Reading a nanobody interface on a HigA antidote protein

The surface this binder covers is a largely helical patch of a HigA family addiction module antidote protein from Pseudomonadota, where aromatic and aliphatic side chains lie beside charged ones and a short loop. The binder is a 113-residue nanobody. Every pose and binding verdict here comes from structure prediction, and none has been measured.

Target: MHMHNPAHPGEILKDWLDDLDQTIAGFADRIDVSRTTMSKIINGHSRVTADVDLRLAAALGTTEGYWLRIQTQRDLWEAKQQARPNIQRLALAA

Starting nanobody: EVQLVESGGGVVQPGGSLRLSCVASRITFEDFVMAWYRQTPGNQRDWLATIFMLGTTYYADSVKGRFTVSRDNAKNTVYLQMNSLRPEDTALYYCRDKPYDYWGQGTLVTVSS

This is the structural model for those sequences.
Amino acid sequence: MHMHNPAHPGEILKDWLDDLDQTIAGFADRIDVSRTTMSKIINGHSRVTADVDLRLAAALGTTEGYWLRIQTQRDLWEAKQQARPNIQRLALAA
Amino acid sequence: EVQLVESGGGVVQPGGSLRLSCVASRITFEDFVMAWYRQTPGNQRDWLATIFMLGTTYYADSVKGRFTVSRDNAKNTVYLQMNSLRPEDTALYYCRDKPYDYWGQGTLVTVSS
């Protein structure tokens, strides 16, 4: 078993499409997303939107929100790789 | 840290059947997309089948109709039912956690007389 850094959504999607013998352009056409938009998502130049997530869920059988959760996990991981300020838990008077 | 453990490999006669298992630990299994691959010496790993969260399955042409992938979310387990086995199916079989690119160690299947 190999341990890897979390991949962002575009990398994961490209890997899945390669296994399924689907081109980026052909798959974009299938889900009625522009080829430019799909390419930008796959290359990491655009984020996955809720609309695209729902289109991917319909086409592939992922649960709704799956791609957004992957994106969020990657974003949080990336932010944690940076120095973080020391922020105190909010304390409220009883 | 996901751990994947394949099992169920062995020696079987041509025309026989085997059921491989892949048990996953330390993940939310509902977001688990599993794929099966196999590898012979000196070759790349060949994709065989993928199963998505809602049960949708896809198969490589070389195994379509003979292999069936399924999942049991309660057991965090994905299965590969292999029927009508042929000598060319002899390989080391791997499961892979697609979202996070985790691989198991493999289970050996030998199909010979």

Numbering runs sequentially along each chain, without an antibody scheme. At the start, the binder's CDR1 meets target Trp16, Tyr66 and Arg69, while CDR2 covers the stretch from Ala59 to Thr63. CDR3 reaches target Asp15, Trp16, Asp19 and Ile70, and framework residues Tyr37 and Trp47 lie against Asp19. Each mutant is built from and compared with the template, the best design so far. Changed residues always belong to the binder, and the partners they touch belong to the target.

1. Problem: Asp31 in CDR1 rests on Tyr66 and forms a salt bridge with Arg69, while Arg96 in CDR3 pairs with Asp15. How does D31F/R96H fare? Solution: It comes out far behind in the prediction, with no reliable pose. Both changes give up a charge that complements the target, and either could be responsible.

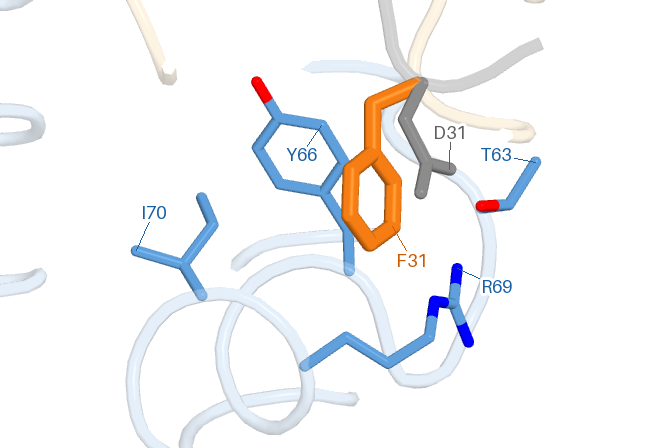
D31F near target Tyr66 and Arg69, with the old side chain gray, the new one orange and target residues blue. Throughout, dashed lines are the polar contacts of just the one model drawn; the text goes by what most predictions agree on, which may be fewer bonds.

2. Problem: Phe52 in CDR2 sits against Trp16, Leu60 and Thr62, and Asp101 in CDR3 has no stable partner. What does F52W/D101S do? Solution: Predicted binding is much weaker, and the complex cannot be modelled with confidence. Since only position 52 is in contact, the likelier cause is an indole ring too large for the space.

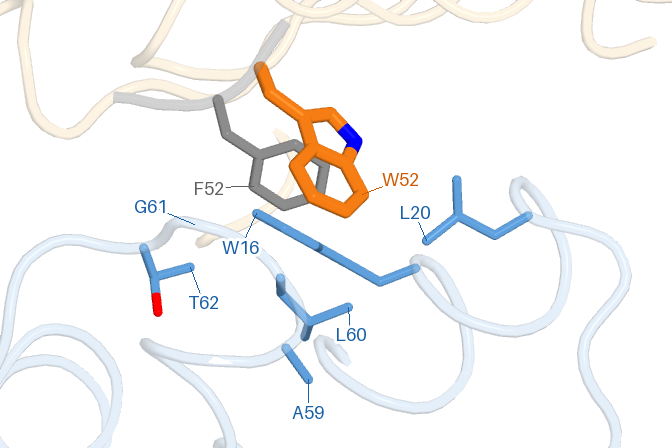
F52W beside target Trp16, Leu60 and Thr62.

3. Problem: In CDR2, Leu54 touches Gly61 and Thr63, with a backbone hydrogen bond to Gly61. Tyr58 contacts Leu20 and hydrogen-bonds to the Ala59 backbone, while Tyr102 in CDR3 lacks steady contact. What follows from L54Q/Y58L/Y102S? Solution: The mutant is expected to be a far weaker binder and has no dependable pose. Losing the ring at 58 or the nonpolar side chain at 54 may loosen CDR2, but the effects cannot be separated.

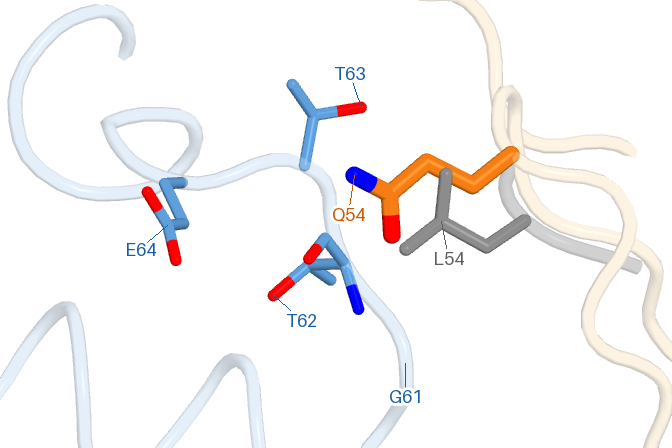
L54Q beside target Gly61, Thr62 and Thr63.

4. Problem: Asp31 engages Tyr66 and Arg69, whereas Asp101 has no lasting contact. Where does D31Q/D101S land? Solution: It comes out about level in the prediction. Gln31 only grazes Tyr66, and Ser101 stays unengaged. The Arg69 salt bridge appears dispensable here, and the tolerance of D101S points further to Trp52 as the trouble in mutant 2.

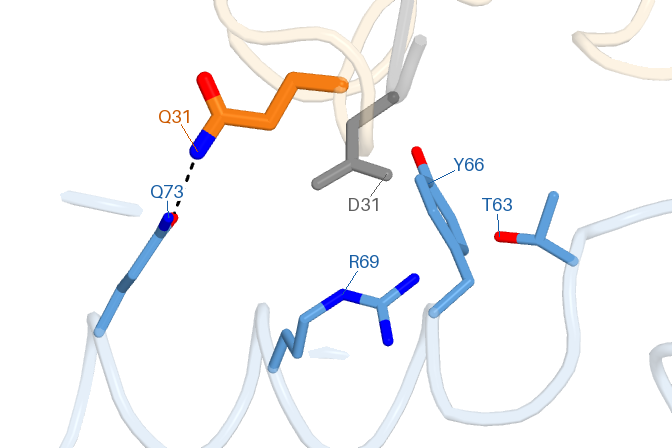
D31Q near target Tyr66 and Arg69.

5. Problem: Thr56 in CDR2 brushes Leu60 and Gly61. Lys98 in CDR3 lies on Trp16 and forms salt bridges with Asp15 and Asp19. What is the effect of T56I/K98R? Solution: Predicted binding is essentially unchanged. Ile56 settles on Gly61, and Arg98 touches Ile12 and Trp16 while pairing with Asp15 alone. Binder Pro99 leaves Trp16 and Tyr66, so gains and losses may cancel.

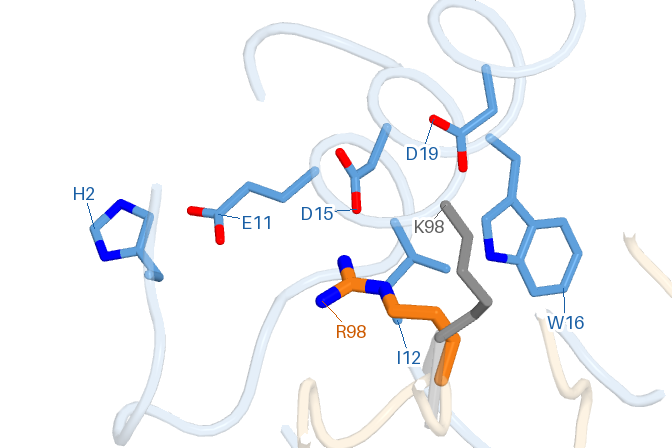
K98R among target Ile12, Asp15, Trp16 and Asp19.

6. Problem: Tyr58 contacts Leu20 and the Ala59 backbone, and Pro99 in CDR3 rests on Trp16 and Tyr66. How does Y58F/P99L compare? Solution: It comes out ahead in the prediction and becomes the template. Phe58 keeps Leu20 without the hydrogen bond, Leu99 reaches Ile70, and Lys98 gains a backbone hydrogen bond to Trp16. Leucine may fit this nonpolar surface better than rigid proline, though neither change is tested alone.

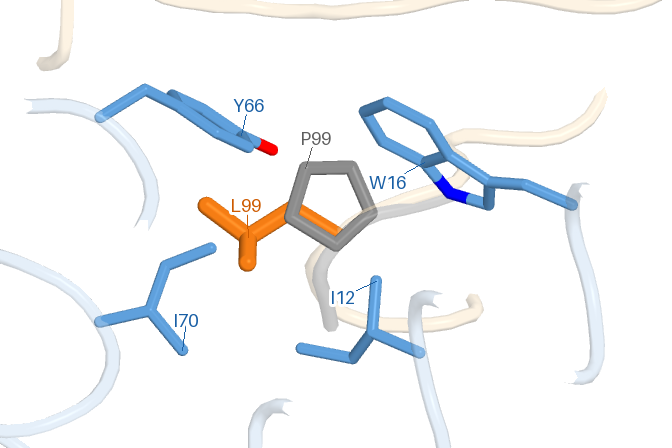
P99L with target Ile12, Trp16, Tyr66 and Ile70.

7. Problem: Phe52 contacts Trp16, Leu60 and Thr62, and Leu99 meets Ile70. What happens with F52L/L99P? Solution: The expected result is a weaker binder. Leu52 trades Leu60 for Gly61, and Pro99 touches Ile12, Tyr66 and Ile70. Binder Met53 loses Tyr66, and Lys98 loses its backbone hydrogen bond. Proline's constraint on CDR3 may be the cost, but Leu52 could contribute.

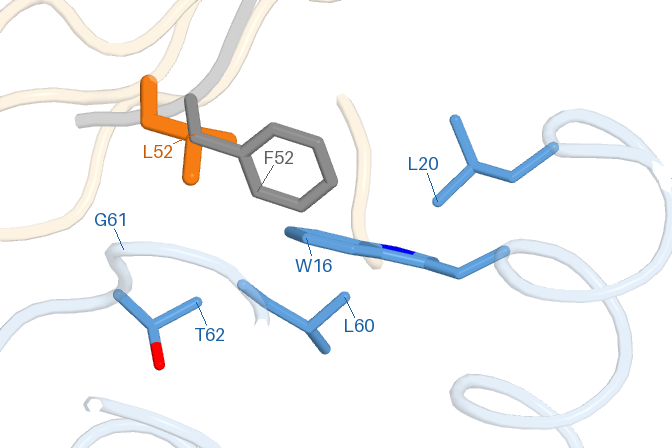
F52L beside target Trp16, Leu60 and Gly61.

8. Problem: Thr56 still skims Leu60 and Gly61, while Lys98 pairs with Asp15 and Asp19 and both touches and hydrogen-bonds to Trp16. How does T56I/K98R do on this template? Solution: Predicted binding is weaker. Ile56 lies against Leu60 and Gly61, and Arg98 keeps Trp16 and Asp19. Neither Arg98 nor Arg96 now pairs with Asp15, and the binder's Asp101 comes near that like charge. This probably explains the drop, and it shows that the same changes can act differently on different templates.

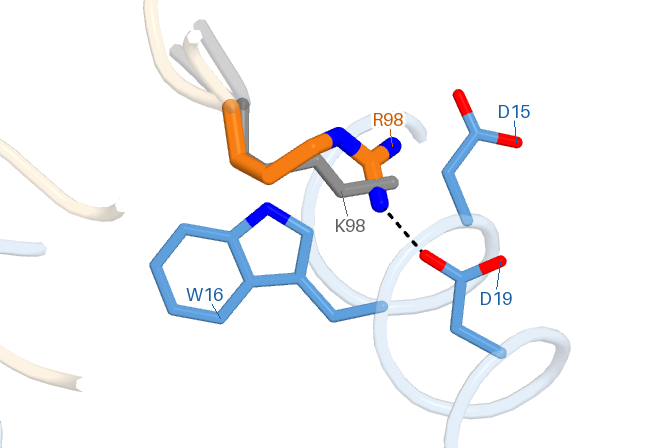
K98R with target Asp15, Trp16 and Asp19.

9. Problem: Glu30 in CDR1 has no regular partner, and Phe52 lies on Trp16, Leu60 and Thr62. What comes of E30G/F52V? Solution: This mutant is expected to be a stronger binder and is the new template. Val52 touches Trp16, Gly61 and Thr62, and Phe58 takes over Leu60, although Lys98 loses its backbone hydrogen bond. A compact residue at 52 may let CDR2 seat better. Gly30 makes no steady contact but could act indirectly.

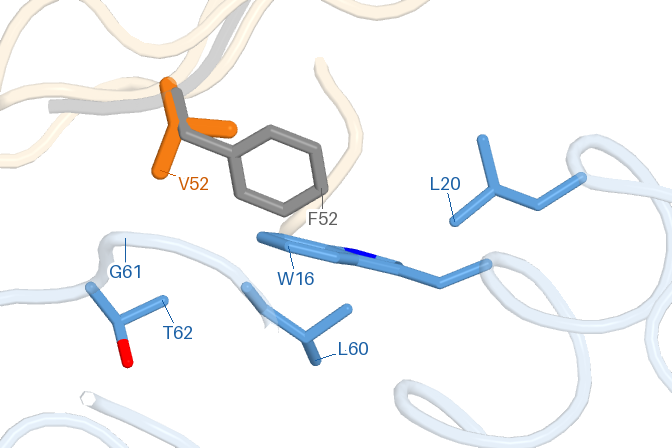
F52V near target Trp16, Gly61 and Thr62.

10. Problem: In CDR1, Asp31 pairs with Arg69 and Val33 presses on Trp16. How does D31Q/V33Y perform? Solution: It falls far behind in the prediction, without a trustworthy pose. An earlier template tolerated Gln31, so the likelier cause is a tyrosine crowding Trp16.

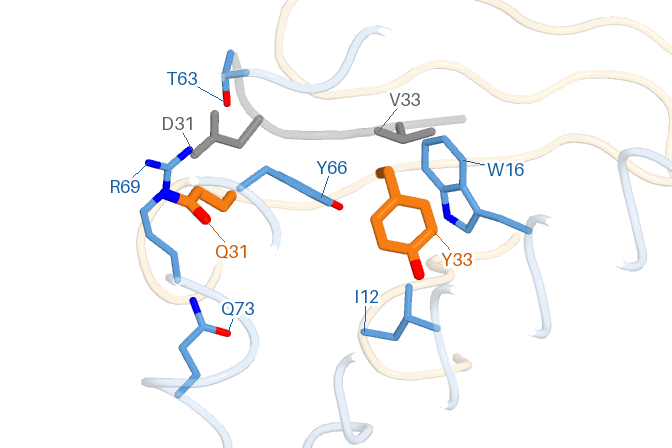
V33Y and D31Q with target Trp16, Tyr66 and Arg69.

11. Problem: Val33 and Lys98 both touch Trp16, Lys98 also pairs with Asp15 and Asp19, and Leu99 contacts Ile70. What does V33W/K98L/L99F give? Solution: Predicted binding is far weaker, and no convincing complex emerges. Added bulk at 33 or 99 could clash, and leucine at 98 cannot balance the aspartates. Any of these might suffice.

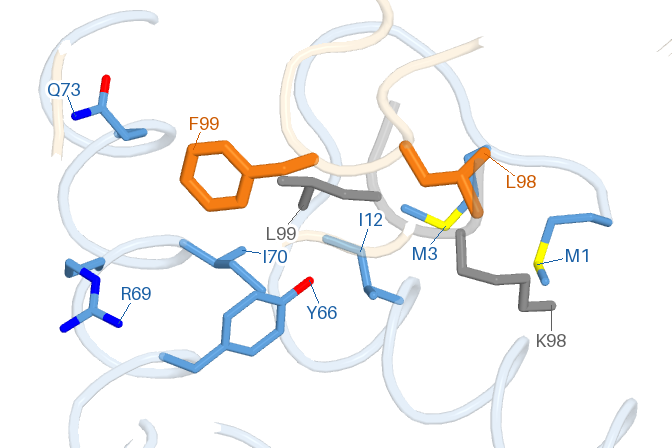
L99F and K98L, with target Ile12, Tyr66 and Ile70.

12. Problem: Asp31 pairs with Arg69, Phe58 covers Leu20 and Leu60, and Tyr100 in CDR3 currently has no stable contact. Where does D31N/F58V/Y100P stand? Solution: A much weaker binder is expected, and its placement is uncertain. Valine is probably too short to span the target's leucines, though proline could also distort CDR3 and Asn31 gives up a charge.

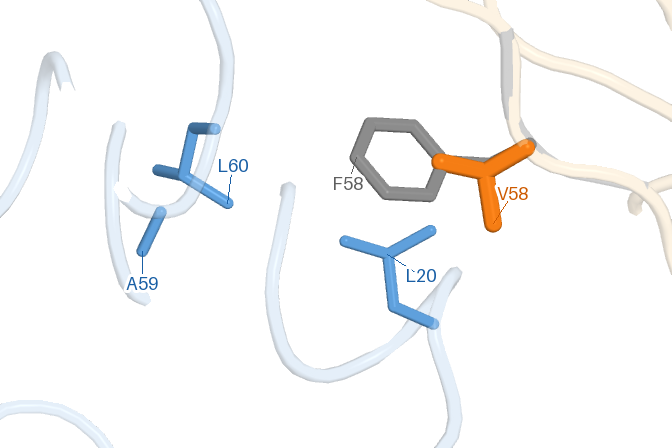
F58V laid onto the template's pose, with target Leu20, Ala59 and Leu60.

13. Problem: Thr28 in CDR1 makes no sustained contact, and Val52 touches Trp16, Gly61 and Thr62. What is the verdict on T28N/V52F? Solution: It comes out behind in the prediction. Asn28 stays unengaged, while Phe52 reclaims Leu60 at the expense of Phe58. Backbone hydrogen bonds return from Leu54 to Gly61 and from Lys98 to Trp16, yet evidently do not compensate. Together with mutant 9, this suggests that valine suits position 52 better.

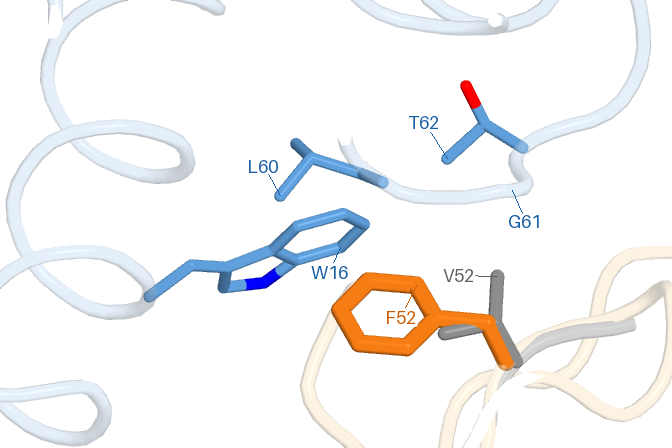
V52F beside target Trp16, Leu60 and Thr62.

14. Problem: Met53 in CDR2 spreads over Thr62, Thr63 and Tyr66, and Arg96 pairs with Asp15. How does M53I/R96N turn out? Solution: Predicted binding is much weaker. Ile53 keeps only Thr63 and Asn96 has no steady partner, although Asp31 gains a hydrogen bond to Thr63. The missing Asp15 salt bridge is a plausible cause, with the branched side chain at 53 possibly contributing.

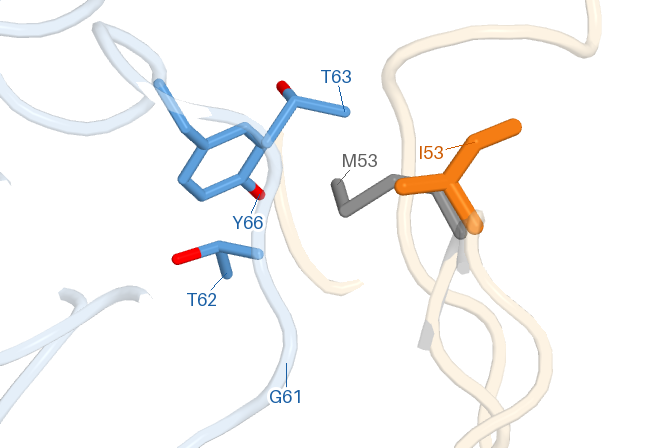
M53I near target Thr62, Thr63 and Tyr66.

15. Problem: Phe32 in CDR1 has no consistent contact, Met53 covers Thr62, Thr63 and Tyr66, and Leu54 rests on Thr63. What results from F32A/M53Q/L54M? Solution: The prediction puts it ahead, making it the template. Gln53 lies on Thr63 and hydrogen-bonds to its backbone, Met54 just grazes Thr63, and Ala32 remains unengaged. Val52 loses Thr62, but Val33 gains Tyr66 and Tyr100 reaches Met1 and Met3. An amide suits exposed loop backbone, though the benefit could equally come from the wider repacking.

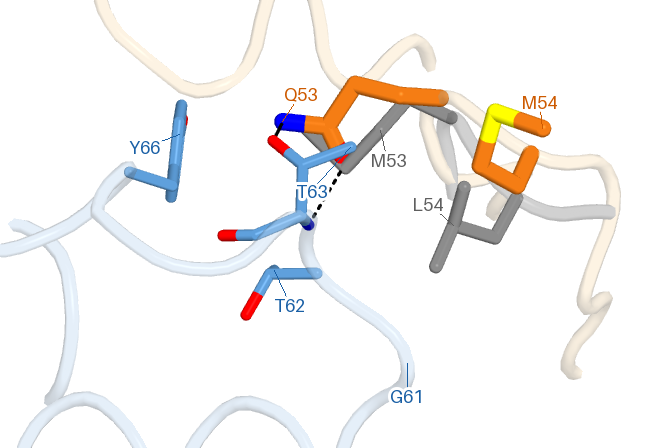
M53Q and L54M with target Thr62, Thr63 and Tyr66.

16. Problem: Ile27 in CDR1 brushes Met1, Arg96 pairs with Asp15, and Tyr100 lies on Met1 and Met3. What does I27L/R96Y/Y100H do? Solution: The mutant is expected to be a far weaker binder. None of the new residues holds a steady contact, Tyr37 stops packing against Asp19, and Leu99 loses the Ile12 contact it has in this template. Losing both the charge at 96 and the methionine contacts probably loosens CDR3.

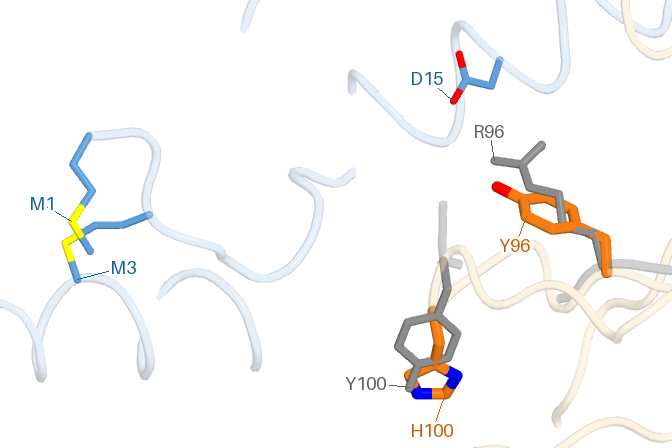
Y100H and R96Y with target Met1, Met3 and Asp15.

17. Problem: Asp31 pairs with Arg69, and Lys98 lies on Trp16 while pairing with Asp15 and Asp19. How does D31G/K98L compare? Solution: It lands far behind in the prediction, with no credible pose. Since mutant 4 tolerates losing the charge at 31, suspicion falls mainly on Leu98 facing the aspartates, though glycine may also unsettle CDR1.

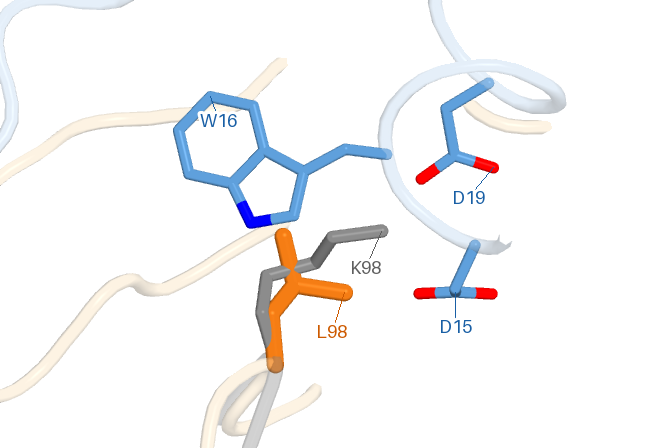
K98L laid onto the template's pose, with target Asp15, Trp16 and Asp19.

The best design is mutant 15, which carries E30G/F32A/F52V/M53Q/L54M/Y58F/P99L. Its interface is confidently modelled, and its predicted binding is far stronger than that of the start.

Final nanobody: EVQLVESGGGVVQPGGSLRLSCVASRITFGDAVMAWYRQTPGNQRDWLATIVQMGTTFYADSVKGRFTVSRDNAKNTVYLQMNSLRPEDTALYYCRDKLYDYWGQGTLVTVSS

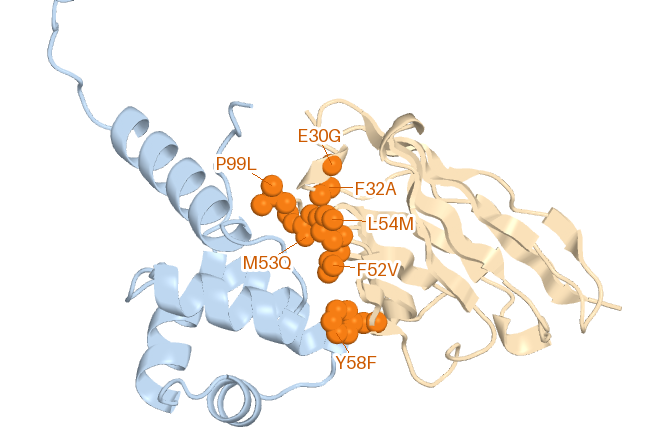
The final complex, with the target pale blue, the binder pale orange and side chains that differ from the start as orange spheres.

Against this target, the predictions favor positive charge facing Asp15 and Asp19, supplied by the binder's Arg96 and Lys98, with framework Tyr37 hydrogen-bonding to Asp19 and Trp47 resting on Asp19 and Leu20. Around target Trp16 they favor compact side chains, namely Val33, Thr50 and Val52. The binder's Phe58 covers Leu20 and Leu60, Leu99 meets Met3, Ile12 and Ile70, and Tyr100 lies on Met1 and Met3. At the target's loop, the favored design offers the polar Gln53 to the Thr63 backbone. Binder Asp31 complements Arg69, but its charge seems less essential.

The predictions argue against large rings at binder positions 33 and 52, trading the ring at 58 for an aliphatic side chain, and removing the positive charge at 96 or 98. Even arginine at 98 brings no predicted gain. Because every mutant combines changes, these preferences for individual positions remain inferences.